# Designing a minibinder for an Asp23/Gls24 family protein

A phenylalanine at the end of a helix sits beside a beta strand on our target, an Asp23/Gls24 family envelope stress response protein from Oscillospiraceae. A 68-residue minibinder covers this site.

Target sequence: MLFKTKGELGMICVRDRAIKTIASHVACSCYGVIGLANKGIKKSFLSATDALEDAIKVTYSNGLIIDIHIYVSYGMNIQTISQNILETLTYTLNDSFGLKVNKVNVHVDGIRMDK

Starting binder: DAKKKIANYAKSPEELLEEFDKGEPGLEILAYRARGNKRKAFVEVEGRLYIAEYDRKKKRASVRLFGN

In silico complex, binder last:
Amino acid sequence: MLFKTKGELGMICVRDRAIKTIASHVACSCYGVIGLANKGIKKSFLSATDALEDAIKVTYSNGLIIDIHIYVSYGMNIQTISQNILETLTYTLNDSFGLKVNKVNVHVDGIRMDK
Amino acid sequence: DAKKKIANYAKSPEELLEEFDKGEPGLEILAYRARGNKRKAFVEVEGRLYIAEYDRKKKRASVRLFGN
Repeated sequence: MLFKTKGELGMICVRDRAIKTIASHVACSCYGVIGLANKGIKKSFLSATDALEDAIKVTYSNGLIIDIHIYVSYGMNIQTISQNILETLTYTLNDSFGLKVNKVNVHVDGIRMDK
Repeated sequence: DAKKKIANYAKSPEELLEEFDKGEPGLEILAYRARGNKRKAFVEVEGRLYIAEYDRKKKRASVRLFGN
């Protein structure tokens, strides 16, 4: 679904998949995050949208609610990682596009041992 | 390379919107904002997210990798 809106930020156009894609880049750029927790199933040549739908869910309930499933490195402070993702994603979506973020839920589905 | 391609699009928002609609392989314009003289776009190229900005009044363009 394409978002088009006029507001105090002016004219804004946002692709339906943009929120998931931006959230993916935010999470994967945070220190300690190995990747998204959809196991990267190479099921033929499914689009990146299918992979994002497995690891990232976006719902609209009094603002955006974003659920992100990640793998992290062992020895990382999970609460620090979660807070970094929350703050970065909330700022990015609000500052650039005026999107209200209600909640960001970070789910650590796996931890990678570095022995 | 990718930064140079994106910088050219940032100077011409009409070209950005055309690429937005075409869906060129390897380049995806995710979001675009136009407010007065300022333009901003989030563009994914080869798995990397870039932020392109253009100020029409100052005739300044910039492109940066997301997270920098």

The binder's first strand pairs with the target's strand from Met11 to Arg15, while its sheet faces that phenylalanine, Phe97, and the target helix carrying Ala18, Thr21, Ile22 and His25. All structures and binding effects here are computed, not measured. Each variant adds mutations to the running best, initially the starting binder, and is compared with it.

## F20L+L49F

Problem: Binder Phe20 packs against target Leu2 and Arg15, and binder Leu49 against target Ile22 and His25. What happens when they trade side chains?

Solution: The variant ranks about the same and is not kept. Leu20 now touches target Cys13, and Phe49 target Thr21. Both remain hydrophobic, which may let new packing replace old.

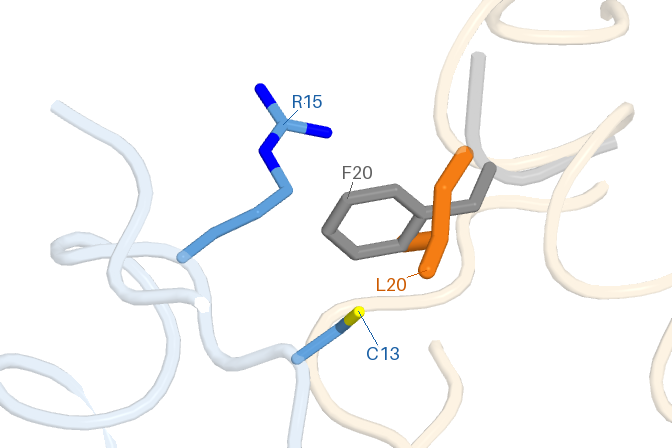
F20L near target Cys13 and Arg15, with the old binder overlaid on the new pose; close-ups show old side chains gray, new ones orange and target residues blue. In every panel, a dashed line is a polar contact in that particular model; some don't hold up in repeat predictions, and the text doesn't count them.

## I29V+Y32F+F42L

Problem: Binder Ile29 and Tyr32 hydrogen-bond to target Arg15 and Cys13 through backbone atoms, while Phe42 packs on target Ile22, Thr92, Ser96 and Phe97. Does trimming all three matter?

Solution: The ranking hardly moves, so the running best stays. Both hydrogen bonds survive, and Leu42 still reaches target Ile22 and Phe97, perhaps the packing that counts most.

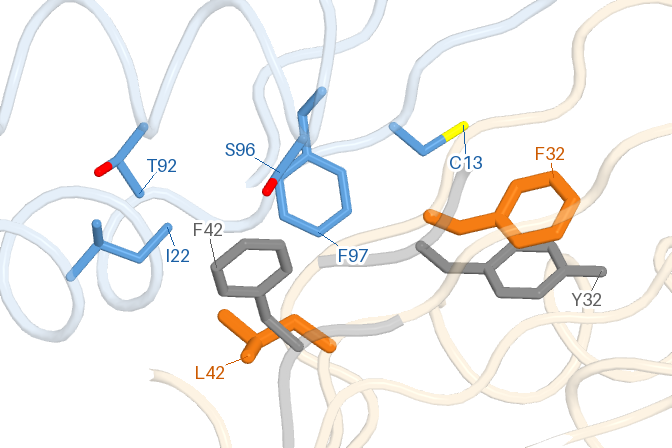
F42L and Y32F with target Cys13, Ile22, Thr92, Ser96 and Phe97.

## A10L+F42L

Problem: Ala10, in the binder's first helix, has no steady target contact. What if it grows while Phe42, lying against target Ile22 and Phe97, shrinks?

Solution: This is a comparable predicted binder, and it is set aside. Leu10 makes no lasting contact either, and Leu42 again holds those two partners, suggesting that a ring is optional there.

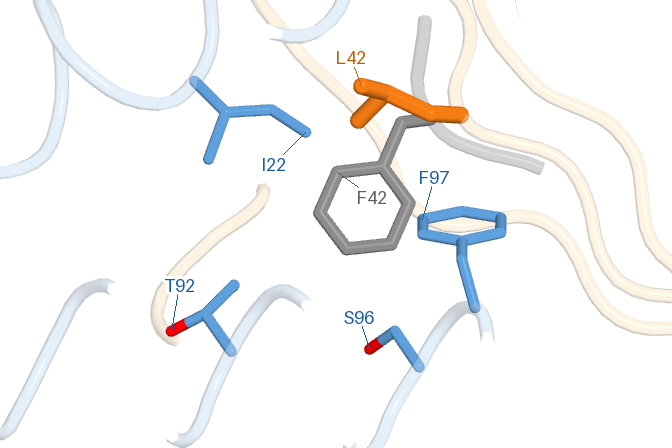
F42L with target Ile22, Thr92, Ser96 and Phe97.

## L30N+F42M

Problem: Binder Leu30 pairs its backbone with target Arg15 and packs on Ala18 and Thr21. How does a polar amide fare there, with flexible methionine replacing Phe42 beside target Ile22?

Solution: The variant ranks far lower and is dropped. No reliable binding pose emerges. Asparagine may suit the nonpolar contact and the strand poorly, though methionine could share the blame.

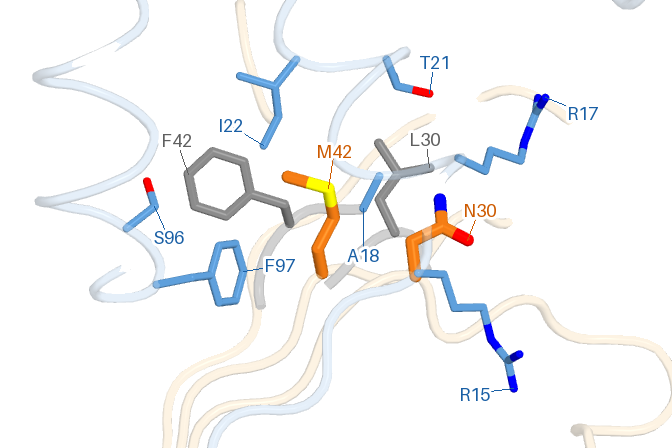
L30N and F42M with target Arg15, Ala18, Thr21, Ile22 and Phe97.

## D21G+A31S+E44L

Problem: Binder Asp21 grazes target Arg15, Ala31 packs on target Val14 and Phe97, and Glu44 hydrogen-bonds to target His25. What follows from replacing all three?

Solution: The result is a much poorer predicted binder, discarded without a dependable pose. Serine brings a hydroxyl to a greasy spot, glycine can loosen a helix, and leucine cannot make glutamate's hydrogen bond. Any of these could contribute.

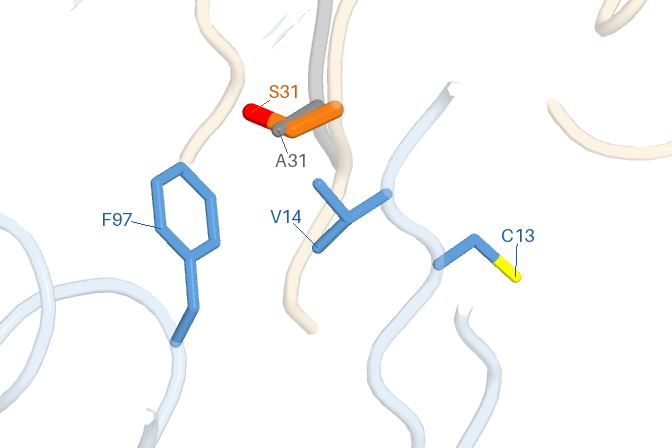
A31S with target Cys13, Val14 and Phe97.

## L30Y+R35Q

Problem: On the binder's first strand, Leu30 rests on target Ala18 and Thr21, and Arg35 on target Leu9. How do tyrosine and glutamine compare?

Solution: They rank much lower together and are not kept. The model cannot place the binder with confidence. Tyrosine may be too bulky against the target helix, but its effect is not isolated.

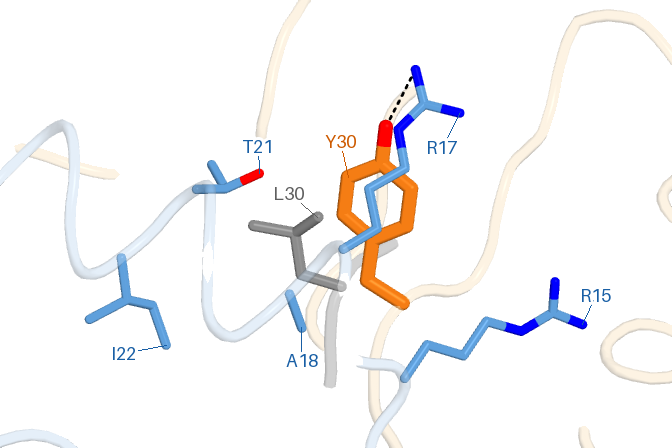
L30Y with target Arg15, Arg17, Ala18, Thr21 and Ile22.

## Y32F+L49H

Problem: Binder Tyr32 pairs with target Cys13, and Leu49, on the third strand, touches target Ile22 and His25. What if the first loses its hydroxyl and the second becomes histidine?

Solution: The variant ranks higher and becomes the running best. Phe32 keeps the backbone bond and packs on target Met11 and Cys13, whose sulfur-containing side chains suit an aromatic ring. His49 meets target Thr21. Y32F appeared earlier without a gain, so histidine or the combination may matter.

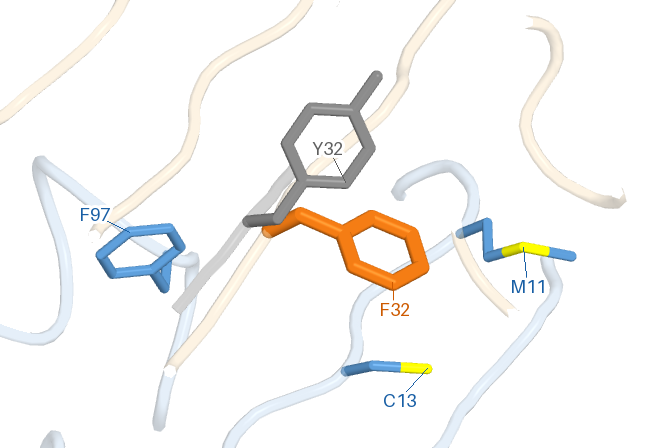
Y32F with target Met11, Cys13 and Phe97.

## F20H+R33Q+K40V

Problem: Binder Phe20 now packs on target Leu2, Cys13, Val14 and Arg15. Arg33 lies against target Ile12 and Phe97, and Lys40 against target Ser96. What do histidine, glutamine and valine do here?

Solution: They give a poorer predicted binder, which is dropped. Gln33 keeps arginine's partners and Val40 shifts to target Phe97, but His20 has no steady contact. Losing that hydrophobic packing is a plausible cause.

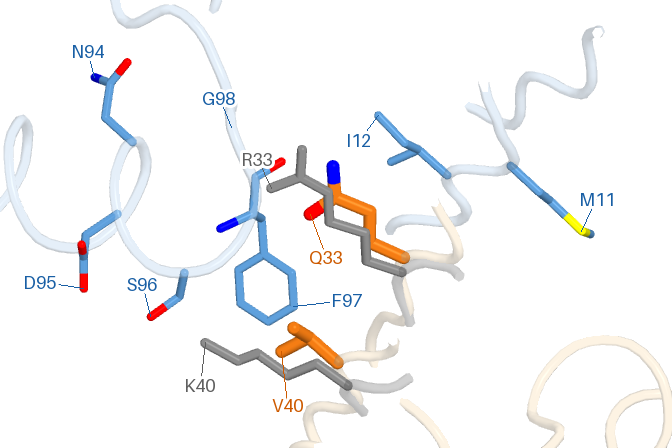
R33Q and K40V with target Ile12, Asp95, Ser96 and Phe97.

## F32P+F66Y

Problem: Binder Phe32 pairs with target Cys13, while Phe66, in a loop, packs on target Ile22 and His25. How do proline and tyrosine fare?

Solution: The variant ranks far lower, has no trustworthy pose, and is discarded. Proline lacks a backbone amide hydrogen and distorts strands, making it the likelier culprit.

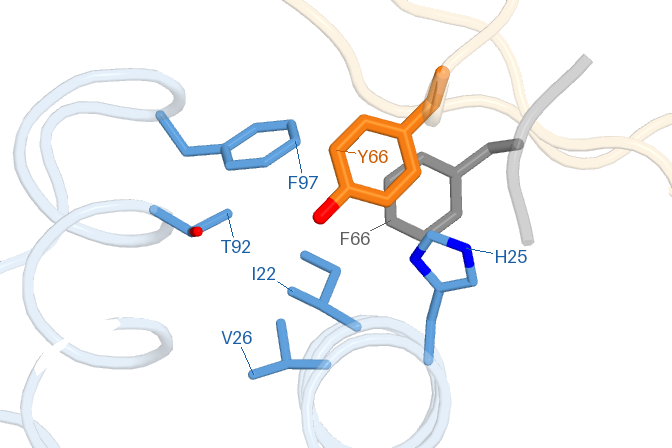
F66Y with target Ile22, His25, Val26, Thr92 and Phe97.

## F20D+G67S

Problem: Binder Phe20 covers target Leu2 and Cys13 through Arg15, whereas Gly67 only brushes target His25. What happens with aspartate and serine?

Solution: The pair ranks lower and is left behind. Ser67 packs on target His25 and binder Glu18 gains a salt bridge to target Lys4, but Asp20 has no steady partner. Position 20 again seems to prefer a hydrophobic side chain.

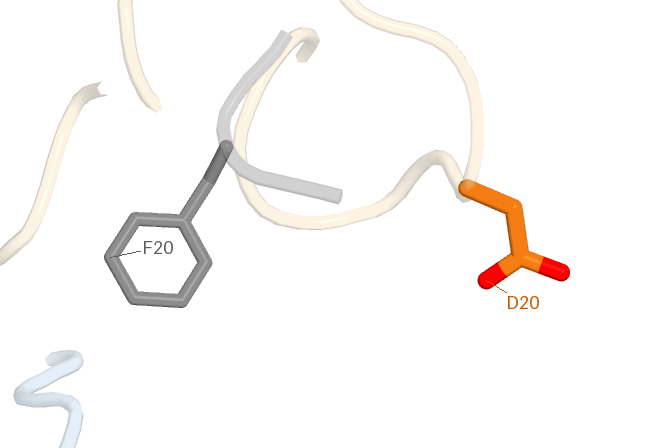
F20D, with the old binder overlaid on the new pose and no target residue near enough to draw.

## P13Q+L30I+A34G

Problem: Binder Pro13 packs on target Met11. Leu30 and Ala34 pair with target Arg15 and Met11, and Leu30 also touches Ala18. What do these three substitutions change?

Solution: This is a poorer predicted binder, so the running best stands. Both backbone pairings persist and Ile30 adds packing on target Arg15, but Gln13 loses Met11. That loss, or glycine's flexibility in the strand, may be responsible.

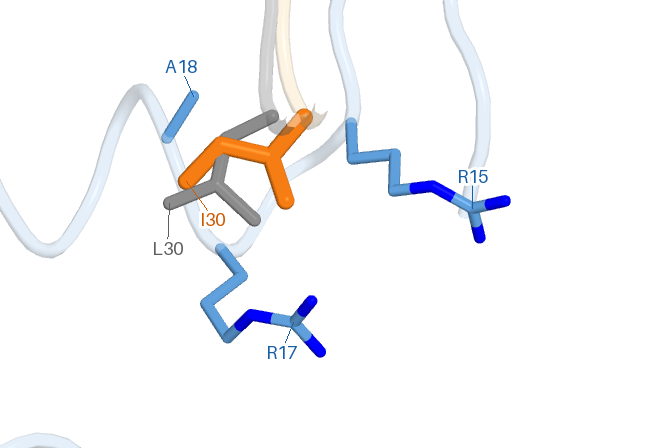
L30I with target Arg15, Arg17 and Ala18.

## R35K+F66Y

Problem: Binder Arg35 packs on target Leu9 and Gly10, and Phe66 on target Ile22 and His25. Does swapping each for a close relative matter?

Solution: The variant ranks about level and is not adopted. Both new residues keep the same partners. Tyrosine is tolerated in this setting, strengthening the suspicion against proline in F32P+F66Y.

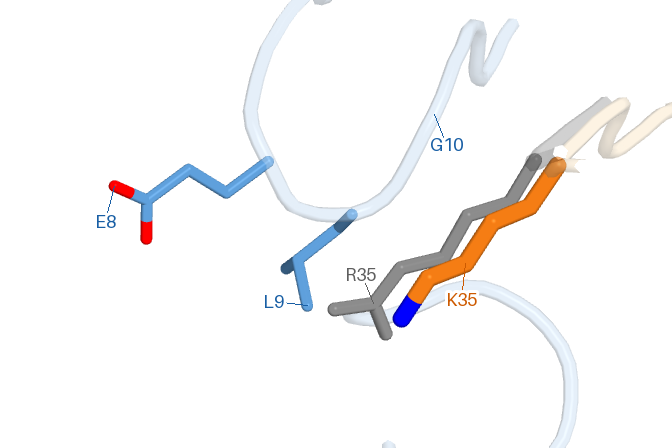
R35K with target Glu8, Leu9 and Gly10.

## L17E+R35E+F42L

Problem: Binder Leu17 skims target Lys4, Met11 and Cys13, Arg35 lies on target Leu9 and Gly10, and Phe42 on target Ala18, Thr21, Ile22 and Phe97. What do two glutamates and a leucine bring?

Solution: They make a better predicted binder, the new running best. Glu17 forms salt bridges with target Lys4 and Lys6 and packs on Met11. Glu35 makes only glancing contact, and Leu42 keeps phenylalanine's partners. Charge matching may help, although no mutation is tested alone.

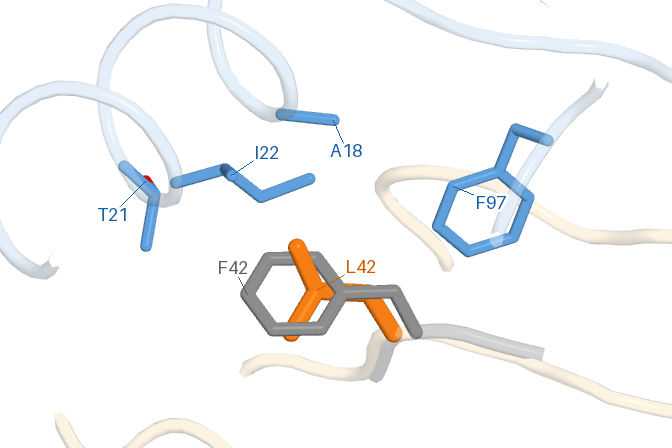
F42L with target Ala18, Thr21, Ile22 and Phe97.

## A10L+F66L

Problem: Binder Ala10 still has no steady partner, while Phe66 packs on target Thr21, Ile22 and His25. What if both become leucine?

Solution: The variant ranks higher, and both mutations are carried forward. Leu10 remains without steady contact, and Leu66 keeps only target His25. Binder Glu35 gains packing on target Gly10 and Ile12, but other contacts fade, so the contacts do not clearly explain the gain.

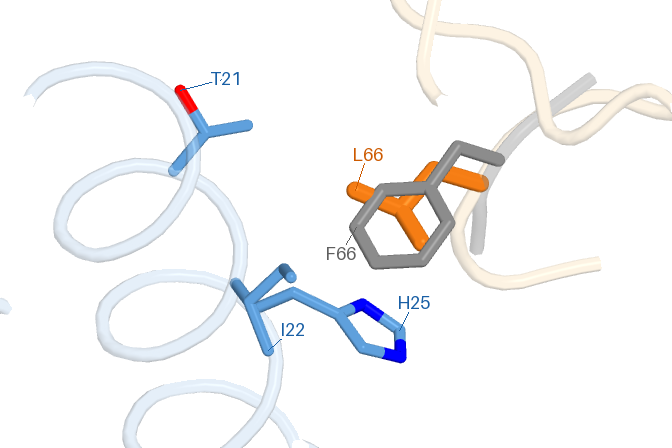
F66L with target Thr21, Ile22 and His25.

## I29G+L66Y

Problem: Binder Ile29 hydrogen-bonds through backbone to target Arg15, and Leu66 touches target His25. How do glycine and tyrosine compare?

Solution: The variant ranks far lower and is dropped. Gly29 keeps the bond and Tyr66 adds target Ile22, but binder Glu28 loses its salt bridge to target Arg15. Glycine may loosen the pairing strand, and tyrosine, though tolerated earlier, could also contribute.

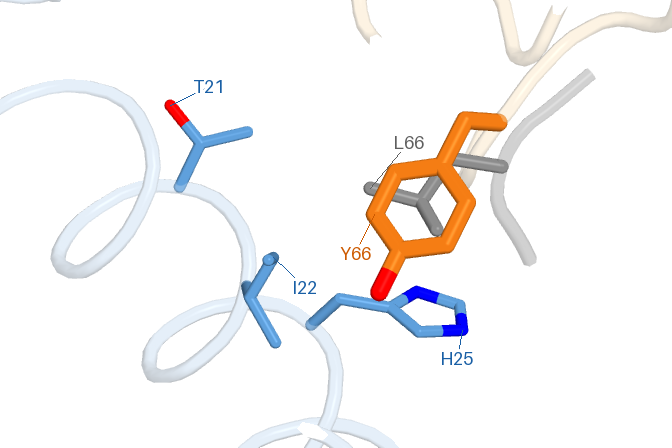
L66Y with target Thr21, Ile22 and His25.

## D21E+L27I

Problem: Binder Asp21 now forms a salt bridge with target Lys4, while Leu27 has no steady contact. What do a longer acid and an isoleucine do?

Solution: The ranking is essentially unchanged, and neither is kept. Glu21 only grazes target Lys4 and Arg15, and Ile27 finds no partner, suggesting that this salt bridge is dispensable.

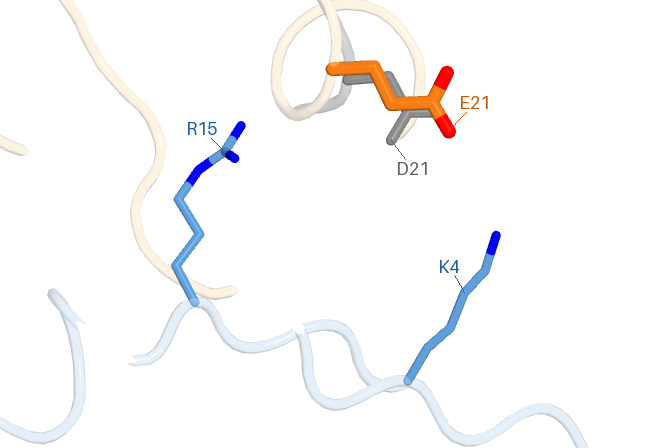
D21E with target Lys4 and Arg15.

## K40A+L42Y+L66Y

Problem: Binder Lys40 hydrogen-bonds to target Ser96 and packs on it and Phe97. Leu42 touches target Ala18, Thr21 and Ile22, and Leu66 target His25. What follows from an alanine and two tyrosines?

Solution: A far poorer predicted binder results, and it is discarded. Tyr42 adds target Phe97 and a hydrogen bond to Thr21, while Tyr66 adds target Ile22. However, Ala40 loses target Ser96, and binder Glu53 lies near target Asp95. Repulsion between these acids, or crowding by the rings, may outweigh the additions.

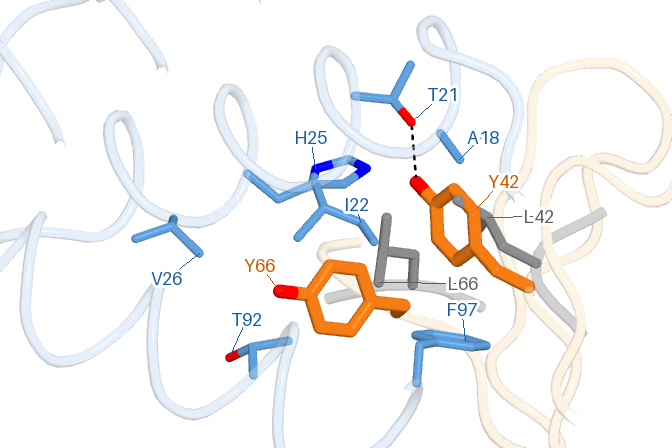
L42Y and L66Y with target Ala18, Thr21, Ile22, His25 and Phe97.

## What this target wants from a binder

The best design overall carries A10L+L17E+Y32F+R35E+F42L+L49H+F66L. It ranks far higher than the start and has a confidently modelled interface.

Final binder: DAKKKIANYLKSPEELEEEFDKGEPGLEILAFRAEGNKRKALVEVEGRHYIAEYDRKKKRASVRLLGN

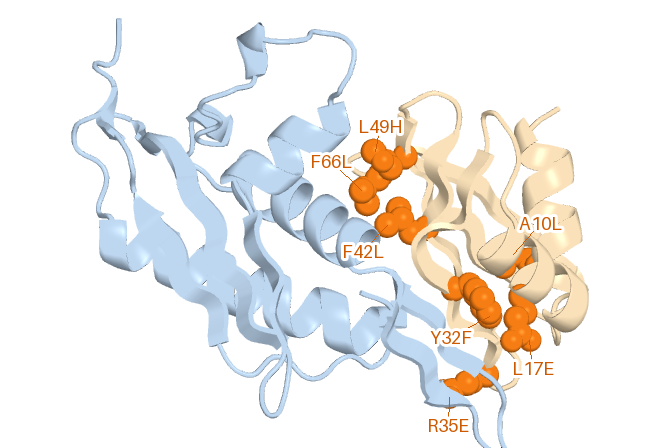
The final complex, with the target pale blue, the binder pale orange and side chains that differ from the start as orange spheres.

The predictions favor an intact binder strand, roughly positions 29 to 35, paired with the target's strand. Along it, they favor Leu30 against target Ala18, small nonpolar Ala31 against Val14 and Phe97, and Phe32 over Met11 and Cys13. Binder position 20 appears to need a hydrophobic side chain, and leucine or phenylalanine at 42 suits target Ile22.

Around this core, the favored design puts His49 on target Thr21, Leu66 on target His25 and Lys40 on target Ser96. Its acids face target lysines and arginines, although the Glu17 salt bridges do not persist in the final model.

Since mutations come in groups, the warnings are inferences. The predictions argue against glycine or proline in the pairing strand, histidine or aspartate at 20, asparagine or tyrosine at 30, and added ring bulk at 42 and 66 together with the loss of Lys40.